Client: The target is a glutaredoxin domain-containing protein from Corynebacterium: MNINNGVTLYTKDNCPNCTKMKRALDTKNVPYTEVTITPNIATWAKSEGLLQAPILAINTGTSEYLSGGFDRYGVTFAAEHFGGDND

The starting minibinder is: SREEREREAREELERLLEKLRREFRKRVKDQDFNFRIRVPPSAAAPFVRAIEREIEELEKSKLSEEEKPGKILIAVPRILISLSRRASQQQ

Predicted structure:
């Protein structure tokens, strides 16, 4: 599965950490695409060693950062690279 | 050759990242936490050097061992941003 340029958050239903991640990204004004995890996405995530939702994918155009589970450091990265300057 | 040097740098990067993953899992008490980083082949060696430099600076500091992994992980995104901007330019 190819990672989209920008920030994508892969989520599932009944997922408290997914809710926390969305709130964290929203607080930092990070634009992101939310995608519901399908079986194909789960297979891809496992192949990357990412065993916990939410899956955070950050593509900078030349580099990729992927994480699984609640990831406050990935949110900081997304905010620094893609965060809005809506002061 | 250039290809061999780039392959070696990528392998070194993966070993460094696995070390960081183990430290992060201990601190967040989550053995299933994982992350992956991919950079252009030419960026692997500079990325490794930048992380090693950050680790050396932290070893010199008076920060507690509890604080050090968090400081490294905060620095990783900034290094990635810097290298991504350089890689996307034709200079």
């Amino acid at each position: 599965m190819n990672i989209n340029n920008g920030v994508t958050l892969y989520t599932k239903d009944n997922c408290p950490n997914c809710t926390k991640m969305k709130r964290a990204l929203d607080t930092k004004n990070v634009p992101y695409t939310e995608v519901t995890i399908t079986p194909n996405i789960a297979t891809w995530a496992k192949s990357e060693g990412l065993l916990q939702a939410p899956i955070l994918a950050i593509n900078t155009g030349t580099s990729e950062y992927l994480s699984g589970g609640f990831d406050r450091y990935g949110v900081t990265f997304a905010a620094e690279h893609f965060g809005g300057d809506n002061d | 050759s250039r290809e061999e040097r780039e392959r070696e740098a990528r392998e070194e990067l993966e070993r460094l990242l696995e070390k960081l993953r183990r430290e992060f899992r201990k601190r967040v008490k989550d053995q299933d936490f994982n992350f992956r980083i991919r950079v252009p082949p030419s960026a692997a060696a500079p990325f490794v050097r930048a992380i090693e430099r950050e680790i050396e600076e932290l070893e010199k500091s008076k920060l507690s061992e509890e604080e050090k992994p968090g400081k490294i992980l905060i620095a990783v995104p900034r290094i990635l941003i810097s290298l991504s901007r350089r890689a996307s330019q034709q200079q």

Where do they meet?

Consultant: The binder's strand, Asn34 to Arg38, pairs with the target's strand from Glu64 to Gly68, near the acidic Glu48. The binder's third helix lies against the target's Tyr73, Phe77 and Glu80. All structures and outcomes here are computed, not measured. Each round makes substitutions in the template, the best binder so far.

Client: What about Asp32 to Asn with Pro40 to Phe?

Consultant: The pair ranks lower, and its binding mode is uncertain. In the template, these loop residues flank the strand: Asp32 hydrogen-bonds to the target's Gln52, and Pro40 touches its Thr62. Losing the charge or the proline's rigidity may unsettle a loop.

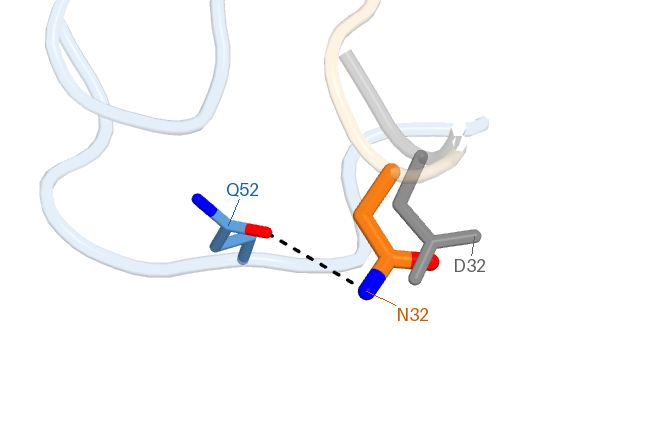
Asp32 to Asn near the target's Gln52, with the old side chain gray, the new one orange and target residues blue. Here and below, any dashes link polar atoms that lie close in one sampled model; the text counts only contacts that most of the models share.

Client: Asp32 to Ser with Leu80 to Tyr?

Consultant: This greatly underperforms in silico, again without a reliable placement. Leu80 normally sits against the target's Ser63 and Phe77, where tyrosine may be too bulky, but the loop substitution could also be responsible.

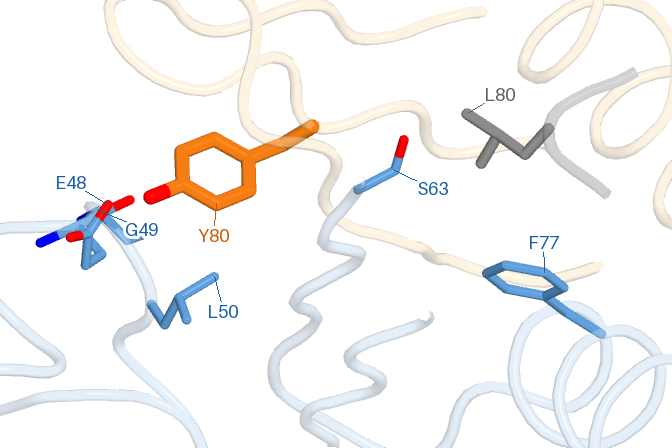
Leu80 to Tyr, overlaid on the template's pose, with the target's Ser63 and Phe77.

Client: Ala43 to Tyr and Pro77 to Leu?

Consultant: The modelled interaction gets stronger, and this becomes the template. Tyr43, in the second helix, reaches the target's Thr62, whereas alanine had no steady partner. Pro77 touched only the target's Phe77; leucine also meets its Tyr65 and Tyr73. Leucine plausibly fills that aromatic patch and suits a helix better, though either substitution may contribute.

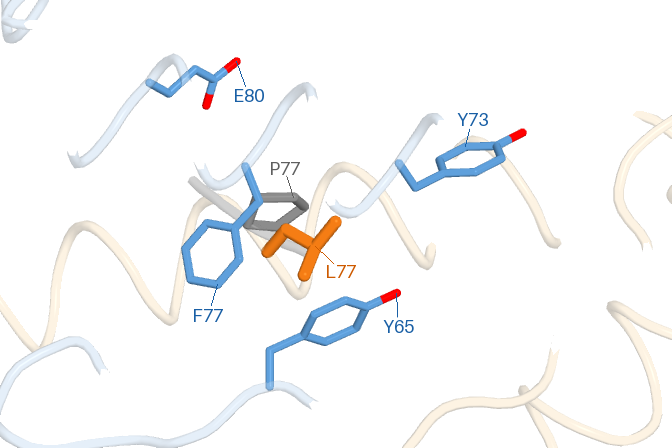
Pro77 to Leu among the target's Tyr65, Tyr73 and Phe77.

Client: Leu73 to Ile and Leu80 to Ser, both in the third helix?

Consultant: They are expected to reduce affinity. Ile73 keeps the target's Tyr73 and adds its Tyr65, but Ser80 gives up the target's Phe77 and only grazes its Thr60 and Ser63. Lost hydrophobic cover is a likely cost.

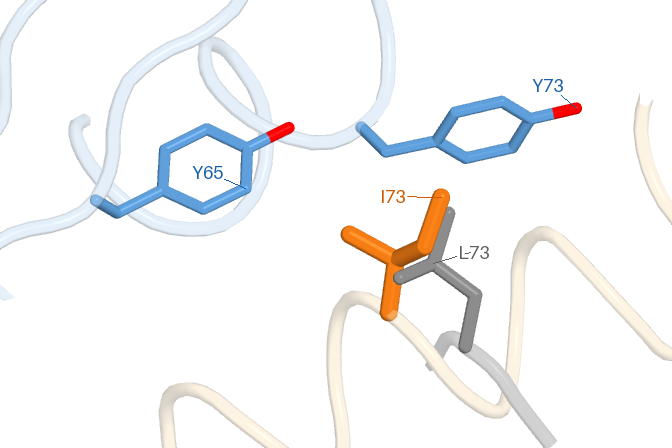
Leu73 to Ile beside the target's Tyr65 and Tyr73.

Client: How do Gln31 to Arg and Phe35 to Leu fare?

Consultant: They rank lower. Gln31 lay against the target's Arg72 and Tyr73, hydrogen-bonding to the former's backbone; arginine finds no lasting partner, perhaps through charge repulsion. On the strand, the smaller Leu35 retains the target's Tyr65 but loses its Ser67.

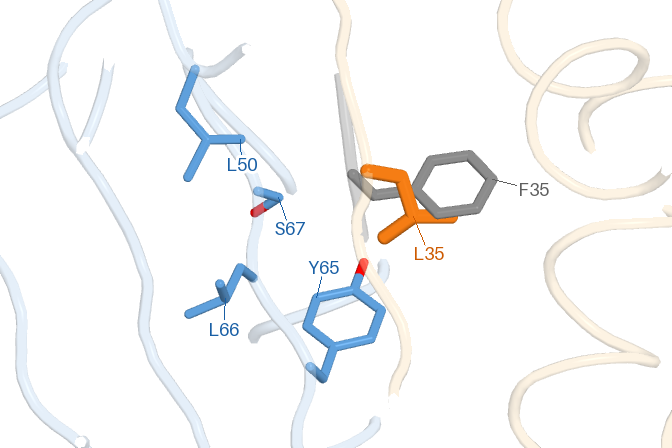
Phe35 to Leu near the target's Tyr65 and Ser67.

Client: Ile37 to Asn with Leu83 to Lys?

Consultant: The modelled interaction gets much weaker, and no dependable arrangement emerges. Ile37 rested on the target's Tyr65, while Leu83 had no steady contact. A polar side chain against that ring is the readier explanation, though it isn't tested alone.

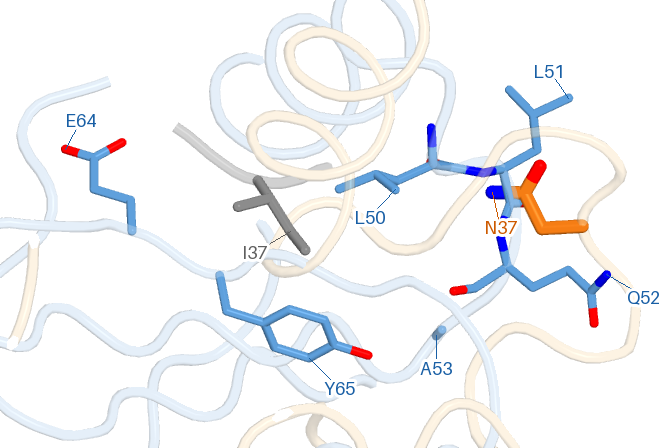
Ile37 to Asn, overlaid on the template's pose, with the target's Glu64 and Tyr65.

Client: Asn34 to Asp and Ile74 to Met?

Consultant: These are predicted to stabilize the complex, and both are carried forward. Asp34 loses asparagine's hydrogen bond to the target's Gly49 but stays backbone-paired with its Gly68. Ile74 touched only the target's Tyr73; the longer, flexible methionine also reaches its Thr76 and Phe77, which may explain the gain.

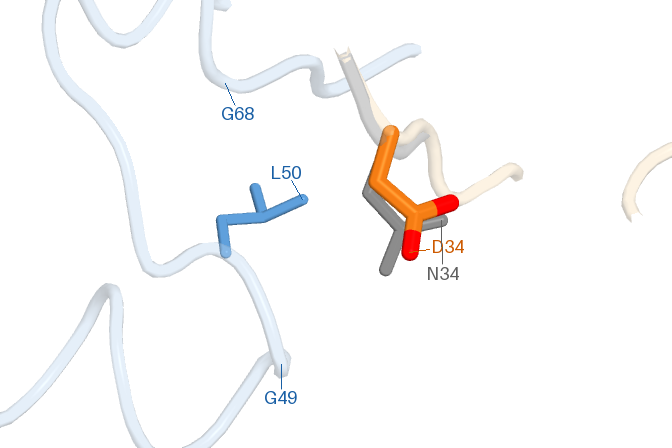
Asn34 to Asp near the target's Gly49 and Gly68.

Client: Phe24 to Met with Ser84 to Ala?

Consultant: This outperforms the template in silico by a wide margin and replaces it. Met24, in the first helix, touches the target's Tyr73 as phenylalanine did. Ala84 gives up serine's hydrogen bond to the target's Thr60 and only brushes the surface. Elsewhere, the binder's Leu77 regains the target's Tyr73, and Ile81 its Glu80, while Asp32 and Tyr43 lose their partners. The helix may seat better, but the contacts don't explain so large a gain.

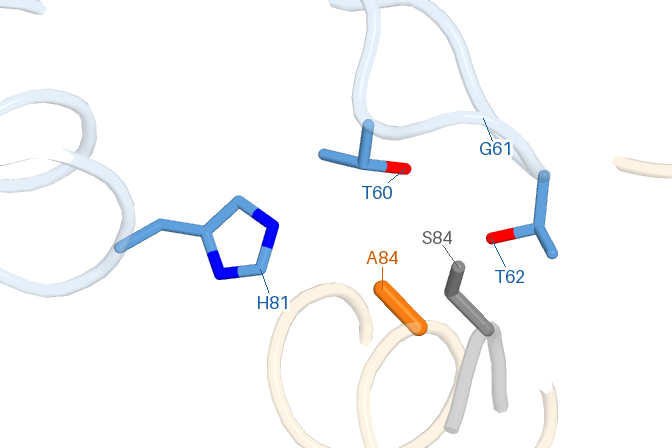
Ser84 to Ala near the target's Thr60, Thr62 and His81.

Client: Arg38 to Lys and Ala84 to Lys?

Consultant: Together they are predicted to destabilize the complex. Arg38 forms salt bridges with the target's Glu48 and Glu64; lysine, with its more compact charged tip, keeps only Glu48. Lys84 reaches the target's Thr62, but the binder's Leu77, Leu80 and Ile81 each lose a contact.

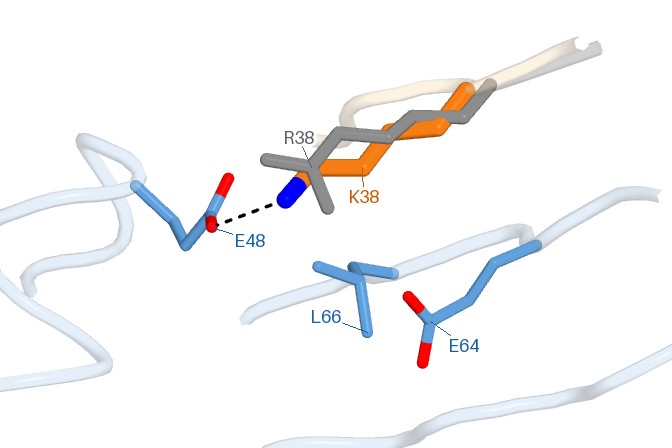
Arg38 to Lys with the target's Glu48 and Glu64.

Client: Gln31 to Met and Ile37 to Leu?

Consultant: The variant underperforms in silico. Gln31 now touches the target's Phe70, a contact methionine loses. Leu37 still meets the target's Tyr65, although isoleucine's branching near the backbone generally suits strands better. The same third-helix contacts slip as in the previous round.

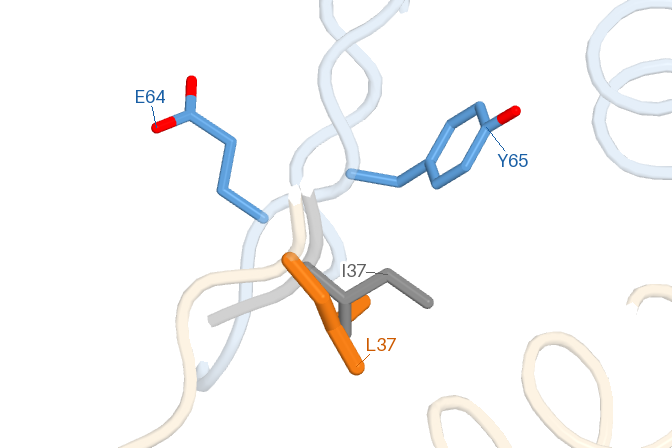
Ile37 to Leu beside the target's Glu64 and Tyr65.

Client: Met24 to Ile with Arg36 to Ile?

Consultant: That ranks far lower, with no trustworthy binding geometry. Met24 lay against the target's Tyr73, while Arg36 hydrogen-bonded to the backbone of its Glu48 and touched its Gly49. The stiffer isoleucine may fit poorly in the first helix, but the effects can't be separated.

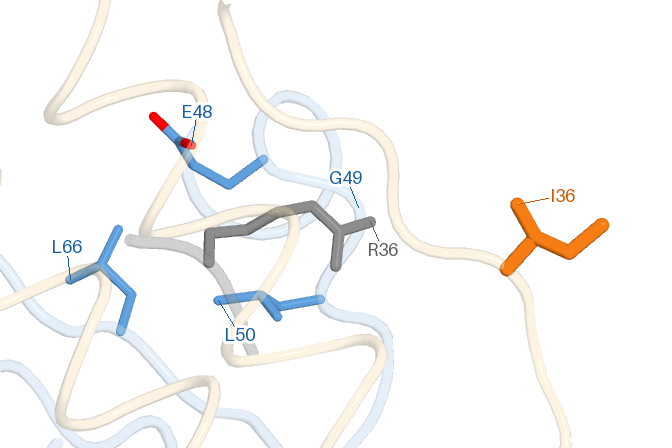
Arg36 to Ile, overlaid on the template's pose, with the target's Glu48, Gly49 and Leu66.

Client: Arg38 to Trp and Arg85 to Ile?

Consultant: Affinity is expected to fall. Trp38 keeps the backbone pairing and touches the target's Ser63, but cannot form salt bridges to its glutamates. Ile85 loses only arginine's faint contact with the target's Glu80, so position 38 seems the larger cost.

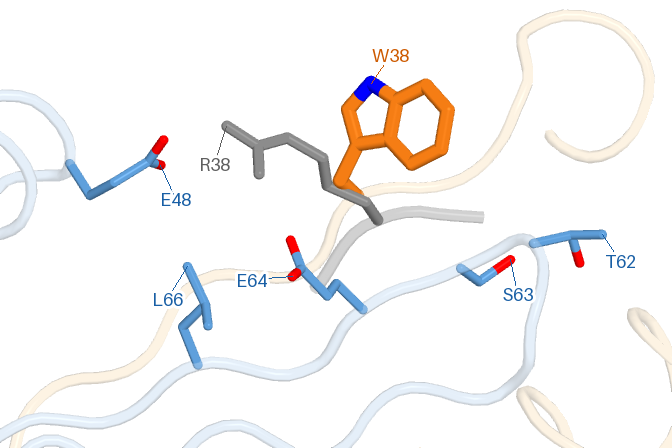
Arg38 to Trp near the target's Glu48, Ser63 and Glu64.

Client: Arg36 to Val with Gly70 to Ser?

Consultant: They rank about level with the template, which stays. Val36 loses the target's Glu48 and Gly49 but remains paired with its Leu66 and now leans against it. Ser70 touches the target's Tyr73 more fully than glycine did. Arg36 looks replaceable, shifting suspicion for the preceding isoleucine pair at 24 and 36 toward position 24.

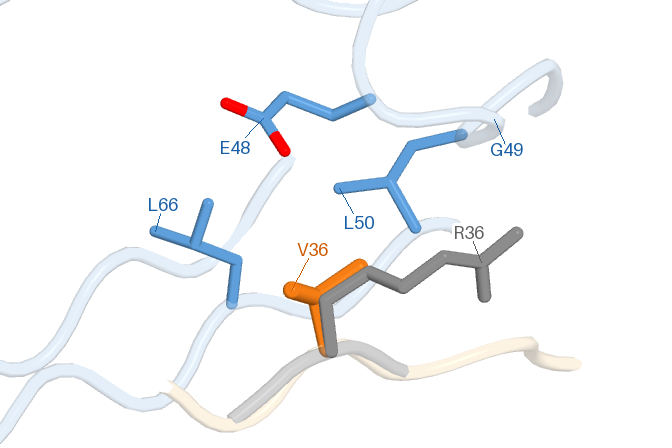
Arg36 to Val near the target's Glu48, Gly49 and Leu66.

Client: Asp34 to Gln and Arg36 to Met?

Consultant: The modelled interaction is essentially unchanged, so neither is kept. Gln34 reaches the target's Leu50 and Leu51, hydrogen-bonding to the latter's backbone, while Met36 sheds arginine's side-chain contacts. Both retain their strand pairing, which may matter most here, unless gain and loss simply cancel.

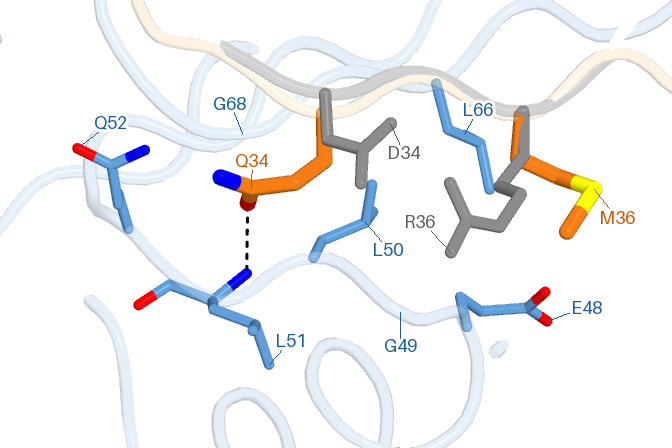
Asp34 to Gln and Arg36 to Met, with the target's Glu48, Leu50, Leu51, Leu66 and Gly68.

Client: Phe33 to Met with Ile37 to Val?

Consultant: These are expected to reduce affinity sharply. Phe33, in the loop before the strand, spans the target's Gly69, Asp71 and Tyr73; methionine keeps only Asp71. The shorter Val37 scarcely reaches the target's Tyr65. Both probably leave aromatic surface uncovered.

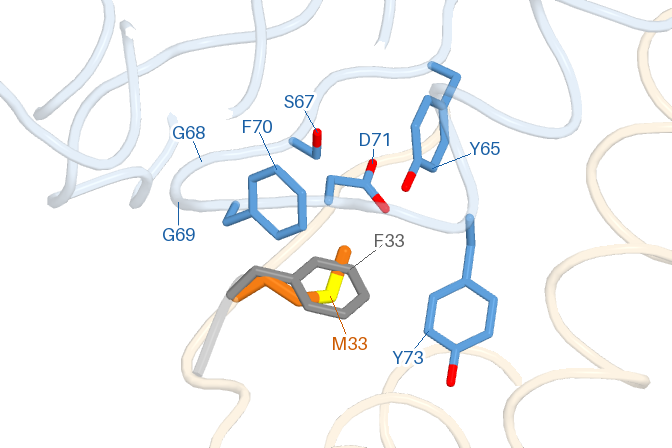
Phe33 to Met with the target's Gly69, Asp71 and Tyr73.

Client: Phe33 to Arg and Arg38 to His?

Consultant: The modelled interaction gets weaker. Arg33 also keeps only the target's Asp71, and forms no salt bridge despite the opposite charges. His38 hydrogen-bonds to the target's Glu48 but, being shorter and mostly neutral, replaces neither of arginine's ionic links.

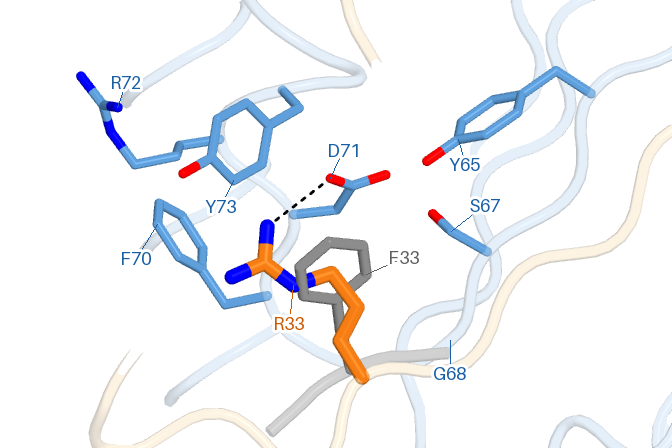
Phe33 to Arg near the target's Asp71 and Tyr73.

Client: Ile37 to Trp with Arg38 to Asn?

Consultant: They are predicted to destabilize the complex substantially. Trp37 loses the target's Tyr65 and just skims its Glu64, suggesting the large ring doesn't fit. Asn38 trades salt bridges for hydrogen bonds to the same glutamates. The binder's Arg36 picks up a salt bridge to the target's Glu48, apparently without compensating.

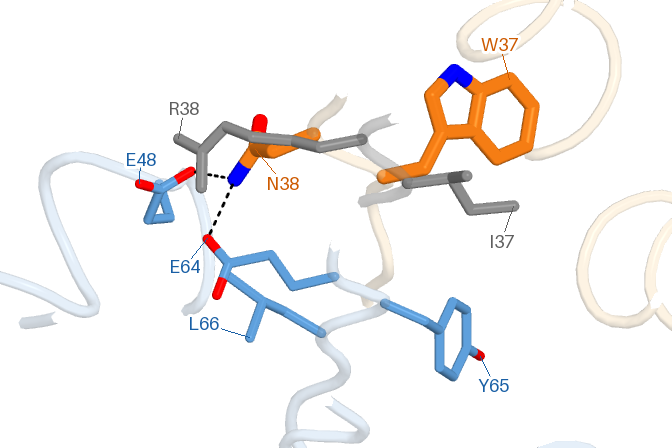
Arg38 to Asn and Ile37 to Trp, with the target's Glu48, Glu64 and Tyr65.

Client: Which design is best overall?

Consultant: The template from round eight, which ranks far higher than the start and has a confidently predicted interface. It carries Phe24 to Met, Asn34 to Asp, Ala43 to Tyr, Ile74 to Met, Pro77 to Leu and Ser84 to Ala.

Its sequence is: SREEREREAREELERLLEKLRREMRKRVKDQDFDFRIRVPPSYAAPFVRAIEREIEELEKSKLSEEEKPGKILMAVLRILISLARRASQQQ

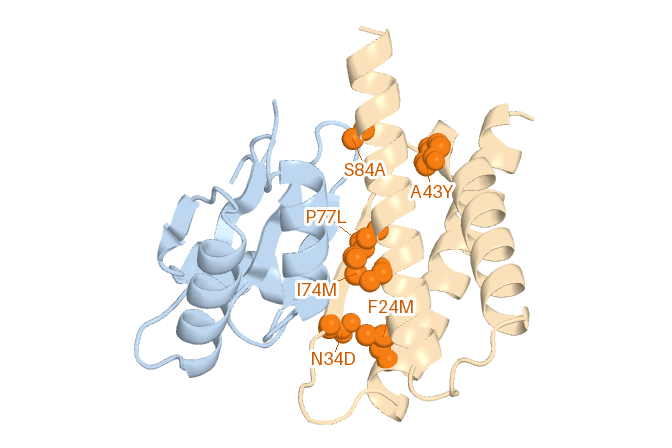
The final complex, with the target pale blue, the binder pale orange and side chains that differ from the start as orange spheres.

Client: So what does this target want from a binder?

Consultant: The predictions favor a paired strand beside hydrophobic cover for the target's Tyr65, Tyr73 and Phe77. On and near the binder's strand, that means aromatic Phe33 and Phe35, Ile37 against the target's Tyr65, and Arg38 bridging its Glu48 and Glu64. Positions 34 and 36 appear more tolerant, provided the backbone pairing survives.

In the binder's helices, they favor flexible Met24 and Met74, nonpolar Leu73, Leu77, Leu80 and Ile81, and a small Ala84. They argue against proline at 77, isoleucine at 24, tyrosine or serine at 80, and the replacements tried for Gln31, Asp32, Phe33, Ile37 and Arg38. Since substitutions always come in pairs, each individual preference remains an inference.